Side-chain changes in a minibinder against a Bacillus Panacea domain protein

The target was a Panacea domain-containing protein from Bacillus, and the sequence used may represent a single domain of it. Its binding site was largely helical, combining aromatic and aliphatic side chains with several acidic ones.

Target sequence: MAKIYSFQKRGETMQAVEMKSSVTSIENVAKLFLTYDSMTHKKLQKLCYYAYAWHLTLLKKPLFNEKFQAWVHGPVSPELYQQYKNHGWREIPQVDTFSTEDFDRSVSDLIDAVYASYGHLSGDELELLTHEEAPWLSARNGLPNHAPSQEVIKDEVIGNYYSKLFESGQND

Starting design, a minibinder of 77 residues: MDRRRIRRLKRRLLRLLLRAILLLMEGSSESEEQIAKILDRIETVYEQVVEAAGSENPQMEIVARIYRRLKARLRNS

Folding the sequences together gives this model.
Amino acid sequence: MAKIYSFQKRGETMQAVEMKSSVTSIENVAKLFLTYDSMTHKKLQKLCYYAYAWHLTLLKKPLFNEKFQAWVHGPVSPELYQQYKNHGWREIPQVDTFSTEDFDRSVSDLIDAVYASYGHLSGDELELLTHEEAPWLSARNGLPNHAPSQEVIKDEVIGNYYSKLFESGQND
Amino acid sequence: MDRRRIRRLKRRLLRLLLRAILLLMEGSSESEEQIAKILDRIETVYEQVVEAAGSENPQMEIVARIYRRLKARLRNS
Repeated sequence: MAKIYSFQKRGETMQAVEMKSSVTSIENVAKLFLTYDSMTHKKLQKLCYYAYAWHLTLLKKPLFNEKFQAWVHGPVSPELYQQYKNHGWREIPQVDTFSTEDFDRSVSDLIDAVYASYGHLSGDELELLTHEEAPWLSARNGLPNHAPSQEVIKDEVIGNYYSKLFESGQND
Repeated sequence: MDRRRIRRLKRRLLRLLLRAILLLMEGSSESEEQIAKILDRIETVYEQVVEAAGSENPQMEIVARIYRRLKARLRNS
């Protein structure tokens, strides 16, 4: 069995295929969030962060391969930053349509749930929320609030924190 | 003021929706009783959010869609 999988997918080992085929890109997640409404770049970053964090926590897989860094204003993907930095402080326009047929239904449901729960908050309110949580705080490692950092927020810390948060509300 | 109550209700709703998503994804062996309990809790919190904030926004329509999909699982189980 293992030989057959490796042989059939010589250029795509079973491990490599599973890593690539099980996730999407941050660009696709961002476009899905933009189907709900226009929003600032800051808000979009934080919604993508929470989608990543909850997907990692509940499904035990990274939603996308792009990593978040512990910037002054909360978790930021440099890849998404480069894509949308030209909007500055202005809102990124809503996307009229975006097909979710290529998404696993569970992924689109998760993104829906994240928006239903966080989408009423502004980018500034989401920033403040991330500033209170261990993943961002741990990566800051005691730096002053205004000190710049590009430290990557580790998946282990994300999973540990949000697992505890999820389980603490079991009796909701 | 209602914003603090809405934030608390939304956090509770998040956890319930996440549990619903896990049930939808795993083909769970969870009992019909457990699924029905989660559906009831979503209904209760949904009504509380509507009371506190209003009913006509994109976020609450999303909640309704997830609810209907989980309820359909009861008919298929």

The binder's first helix laid Leu14, Leu18 and Leu22 against a hydrophobic surface formed by the target's Trp54, Leu58, Tyr118 and Phe166. Its third helix faced the target's Asp109, Asp112 and Ala113. All structures and binding effects were computed, and none was measured. Each mutant was made from the running best, initially the starting design, and compared with it.

The R15Y/R65K mutant left the modelled interaction about the same and was not kept. In the first helix, Tyr15 traded arginine's salt bridge with target Asp172 for packing on target Trp54 and Leu165, while Lys65 preserved the third helix's salt bridge to target Asp112. The new packing may have offset the lost charge pair.

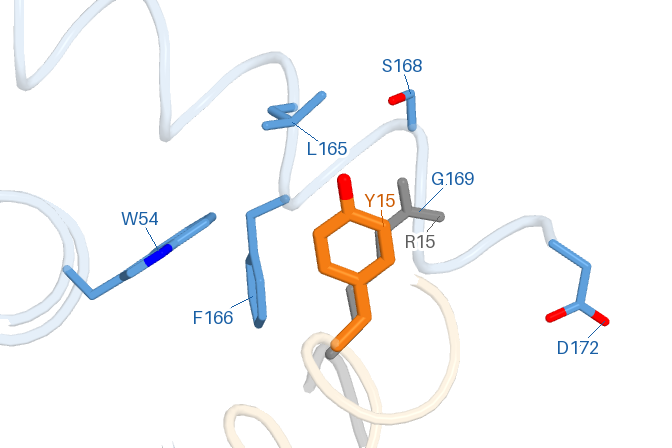
R15Y beside target Trp54, Phe166, Gly169 and Asp172, with the old side chain gray, the new one orange and target residues blue. These views use one predicted model apiece and draw its polar contacts as dashes; some don't hold up in repeat predictions, and the text doesn't count them.

With R3A/I21M, the modelled interaction became weaker. Ala3 could not form arginine's salt bridge to target Glu125, and Met21, further along the first helix, added target Leu110 to the existing contact with Asp109. Either change could have been responsible.

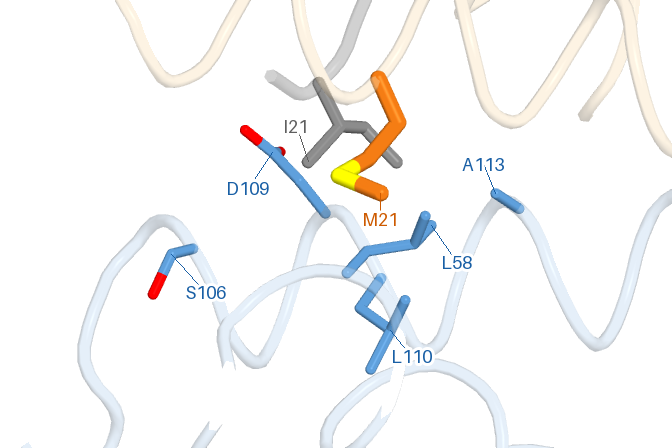
I21M among target Leu58, Asp109 and Leu110.

R19P made the modelled interaction far weaker, and no reliable binding arrangement emerged. Binder Arg19 had packed on target Phe166 and Gln170 and hydrogen-bonded to the Phe166 backbone. Proline also lacks the amide hydrogen that a helix needs, so it probably distorted the main binding helix.

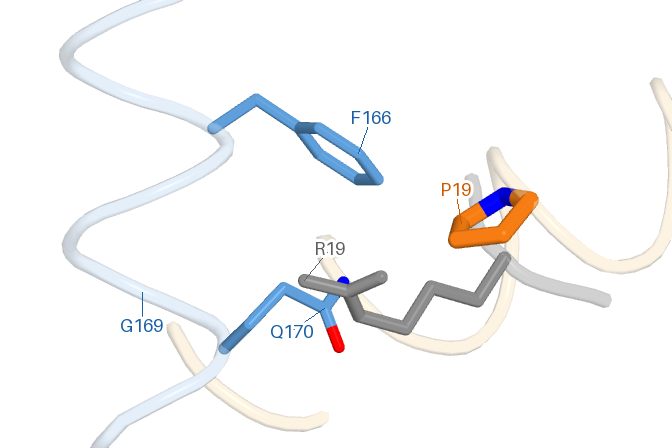
R19P near target Phe166, Gly169 and Gln170.

L24I/Q59E weakened the modelled interaction. Binder Leu24 had only grazed target Asp109, and isoleucine made no lasting contact. In the loop before the third helix, Glu59 lay against target His120 in place of Tyr115 and Ala116, and binder Arg65 lost its salt bridge. Added negative charge may have been unwelcome near an acidic surface.

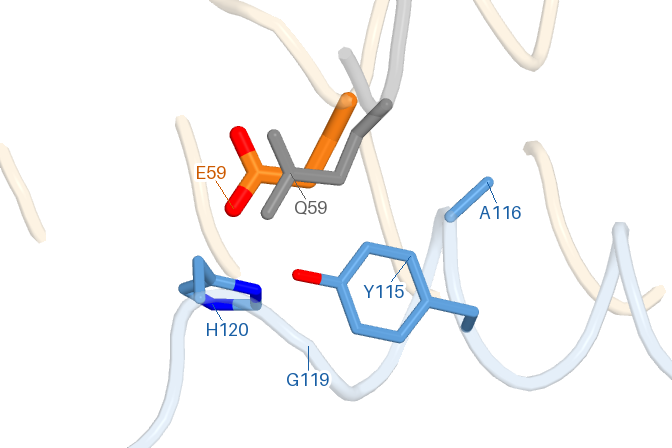
Q59E beside target Tyr115, Ala116 and His120.

The modelled interaction was far weaker for L14I/R69Q, whose placement on the target was uncertain. Binder Leu14 had nestled against target Trp54, Ser117 and Tyr118, where isoleucine's branch near the backbone might fit poorly. Gln69 removed the third-helix charge that had paired with target Asp109.

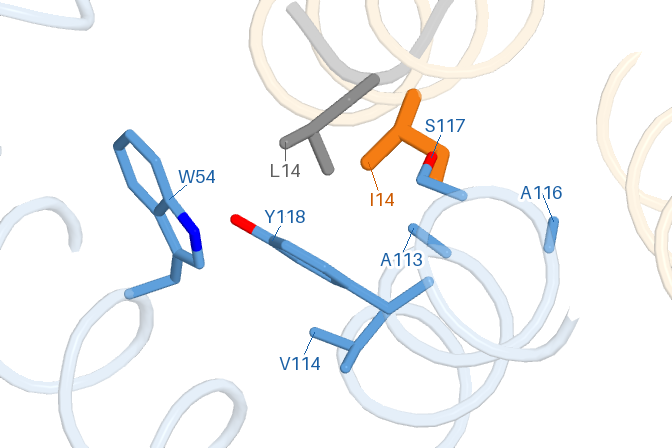
L14I laid onto the earlier design's pose, near target Trp54, Ser117 and Tyr118.

L14Y/L18F gave a weaker modelled interaction. Binder Tyr14 left target Trp54 and Tyr118 to lie on Ala116 and Ser117, while binder Phe18 kept target Trp54 but exchanged Leu58 and Phe166 for Ala113 and Val114. The whole binder shifted, suggesting that the rings together were too bulky for the space the leucines had filled.

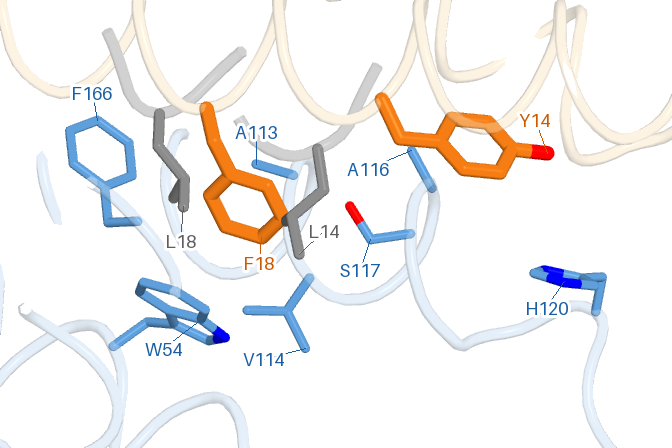
L14Y and L18F among target Trp54, Ala113, Ser117 and Phe166.

L17I/R19S also weakened the modelled interaction. Binder Ile17 still packed on target Ala113, but the short Ser19 scarcely reached target Phe166 and lost the hydrogen bond to its backbone. Binder Arg65 again lost its salt bridge, and new contacts elsewhere apparently did not compensate.

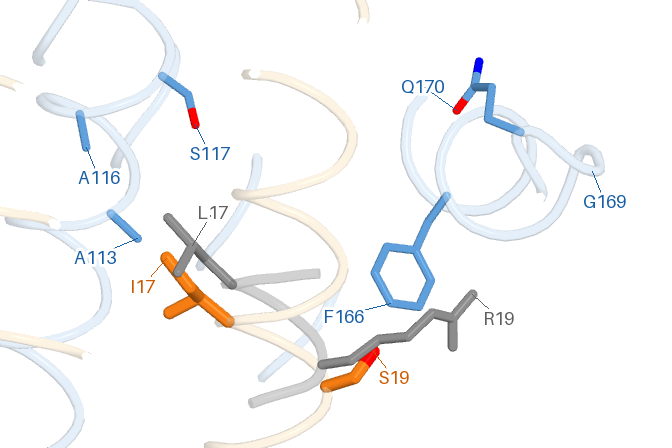
L17I and R19S with target Ala113, Phe166 and Gln170.

For M25F/I62Q, the modelled interaction became far weaker, with no dependable placement. Binder Met25 had rested on target Leu59 and Ser106, and binder Ile62, in the third helix, on target Tyr36, Asp112, Tyr115 and Ala116. A rigid ring may have crowded the former site, or a polar amide may have suited the latter poorly.

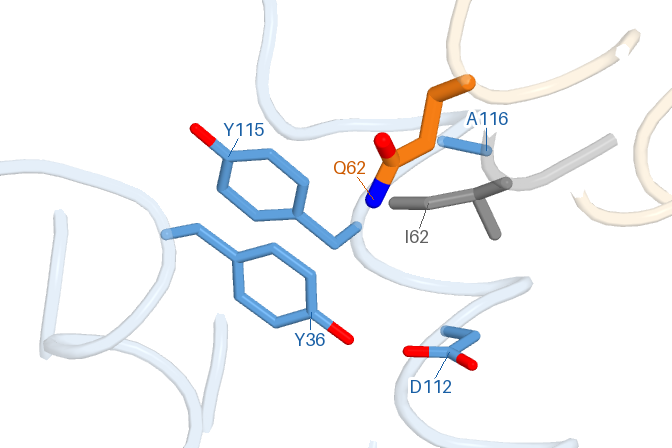
I62Q among target Tyr36, Asp112, Tyr115 and Ala116.

I21M alone made the modelled interaction weaker. Binder Met21 retained the contact with target Asp109, but binder Ile66 no longer packed on target Ala113. Compact isoleucine perhaps supported the neighbouring packing better than flexible methionine. This change could therefore have contributed to the earlier R3A/I21M result.

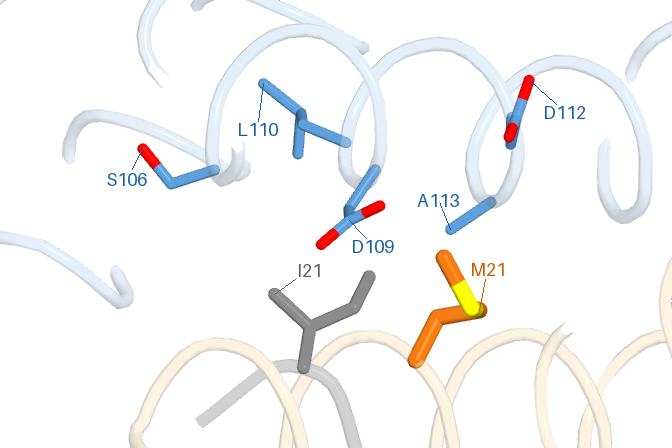
I21M near target Asp109, Leu110 and Ala113.

I21H/R69H left the modelled interaction far weaker and the binder's position unresolved. Both replaced side chains had met target Asp109. Histidine is more polar than isoleucine, and shorter than arginine and usually uncharged, so packing and charge pairing may both have suffered.

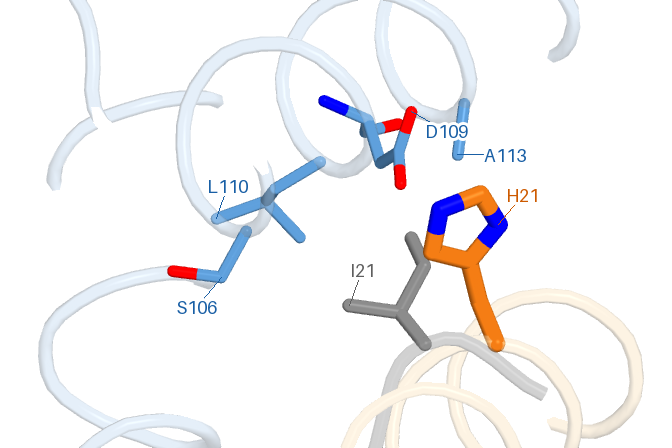
I21H near target Ser106, Asp109 and Leu110.

R15N/I62V made the modelled interaction stronger and became the running best. Binder Asn15 gave up the salt bridge to target Asp172 but hydrogen-bonded to the backbone of target Phe166, as binder Arg19 had previously done. The smaller Val62 kept all of isoleucine's partners. A short amide may suit this stretch of target backbone, although neither change was tested alone.

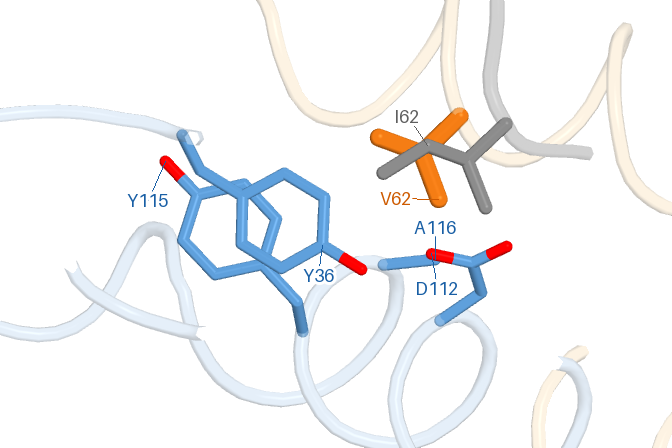
I62V among target Tyr36, Asp112, Tyr115 and Ala116.

Against this new running best, N15Y/R69N weakened the modelled interaction. Binder Tyr15 gained packing on target Trp54 and Leu165 but lost the backbone hydrogen bond. Binder Asn69 made no stable contact, where arginine had been pairing with target Asp109 and Asp112. Since Tyr15 had been tolerated earlier, the lost charge was a plausible cause, though losing Asn15 may also have mattered.

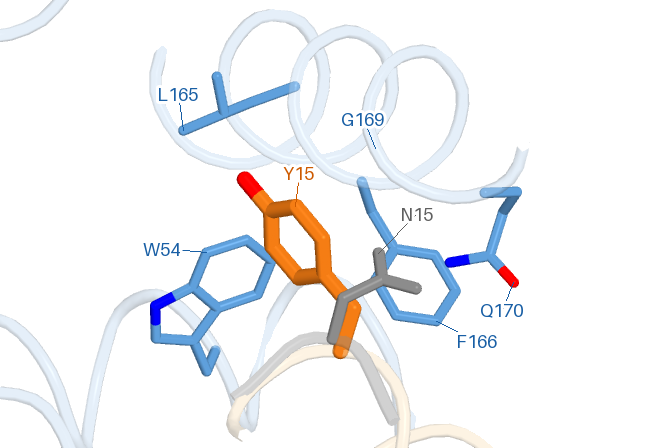
N15Y beside target Trp54, Leu165 and Phe166.

Q59P/R73H strengthened the modelled interaction, and both changes were carried forward. Binder Pro59 gave up glutamine's contacts, including hydrogen bonds to target Tyr115 and the Gly119 backbone, and third-helix position 73 had no lasting contact before or after. Elsewhere, binder Lys10 switched its hydrogen bonding from target Ala116 to Ser117 and His120, and binder Ile21 reached target Leu58. Proline may have stiffened the loop and reseated the binder, but its effect was not isolated.

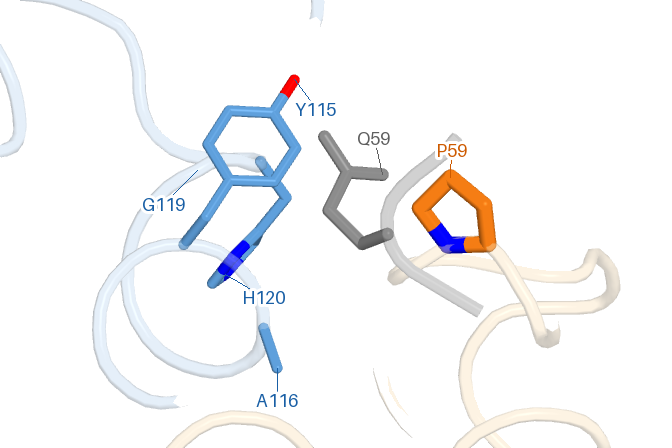
Q59P near target Tyr115, Gly119 and His120.

With E56V, the modelled interaction became weaker. Neither side chain at this binder loop position held a contact with the target, so the effect was presumably indirect. Binder Lys10 returned from target Ser117 to the Ala116 backbone, and binder Ile21 left target Leu58, partly reversing the preceding rearrangement.

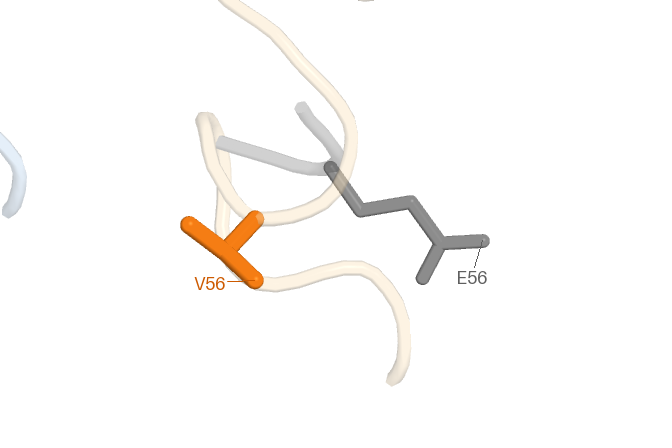
E56V, with no target residue close enough to be drawn.

M25A gave a stronger modelled interaction and joined the running best. Methionine had packed on target Leu59 and Ser106, which binder Ala25 only brushed. The contacts did not explain the gain, but alanine favors helices and may have relieved crowding, which would also fit the earlier result with Phe25.

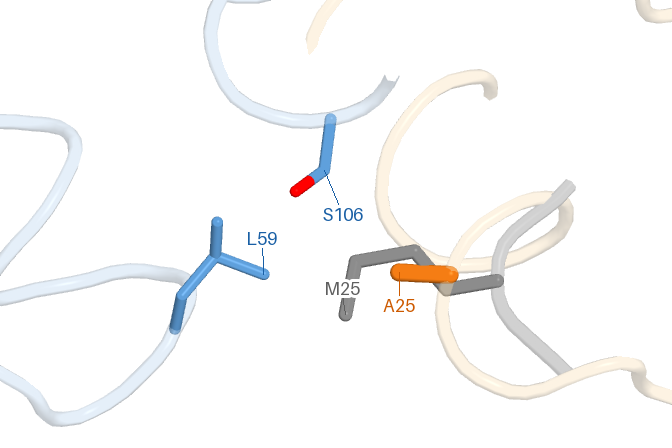
M25A beside target Leu59 and Ser106.

L17W made the modelled interaction far weaker. Binder Trp17 still lay on target Ala113, but contacts disappeared across the binder: Ile21 with target Leu58, Val62 with target Ala116, and Arg41 with the backbone of target Asp172. The large indole probably held the surfaces apart.

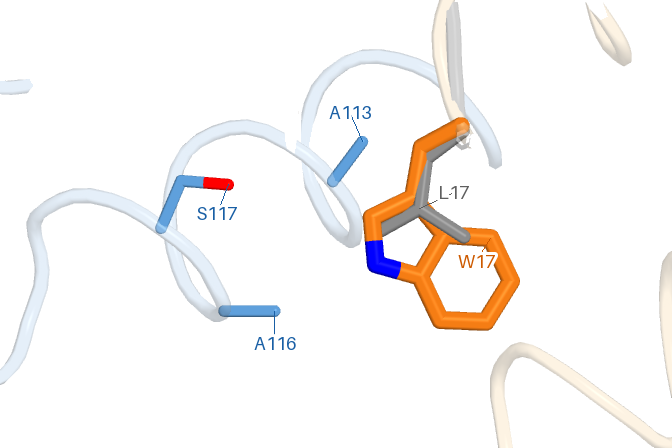
L17W against target Ala113, Ala116 and Ser117.

L24Q/I38L likewise produced a far weaker modelled interaction. Binder Gln24 skimmed target Asp109 as leucine had, and position 38, in the second helix, had no steady contact either way. Yet binder Ile21 and Leu22 both left target Leu58, and Ile21 also left target Leu110. The changes may have disturbed packing between the binder's own helices.

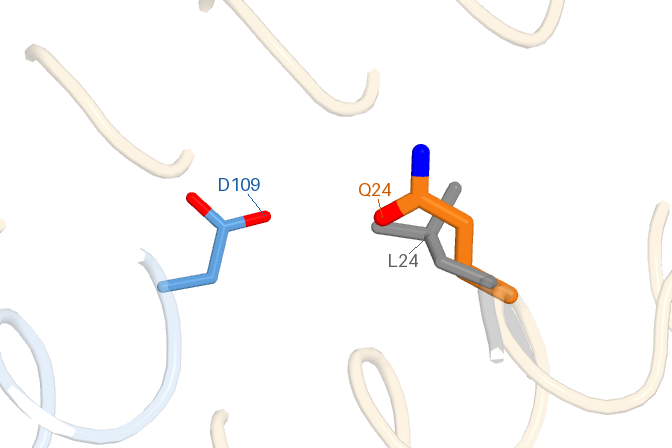
L24Q near target Asp109.

The best design overall carried R15N/M25A/Q59P/I62V/R73H. Its modelled interaction was far stronger than that of the starting design, and its interface was predicted with confidence.

Final design: MDRRRIRRLKRRLLNLLLRAILLLAEGSSESEEQIAKILDRIETVYEQVVEAAGSENPPMEVVARIYRRLKAHLRNS

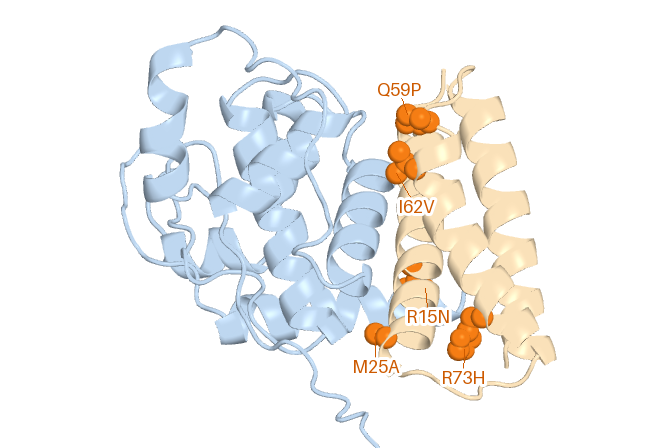
The final complex, with the target pale blue, the binder pale orange and side chains that differ from the start as orange spheres.

Taken together, the predictions favored a first helix with medium-sized aliphatic side chains: Leu14, Leu18 and Leu22 over target Trp54, Leu58, Tyr118 and Phe166, Leu17 on target Ala113, and Ile21 by target Leu58 and Leu110. They favored a small residue at binder position 25 and, in combination, Asn15 at the target's Phe166 backbone and Val62 against its Tyr36 and Ala116. Positive charge at binder positions 65 and 69 complemented target Asp112 and Asp109, and every mutant lacking Arg69 had a weaker modelled interaction, though each carried a second change. The preferred design also kept Arg3 opposite target Glu125, Lys10 at target His120 and Arg19 on target Phe166, with Pro59 in the loop.

The predictions disfavored proline within the first helix, tryptophan at binder position 17, methionine at 21, and aromatic rings at 14 and 18 together. They also argued for keeping binder Glu56 and the Leu24 and Ile38 pair, which appeared to matter despite having little or no direct contact with the target.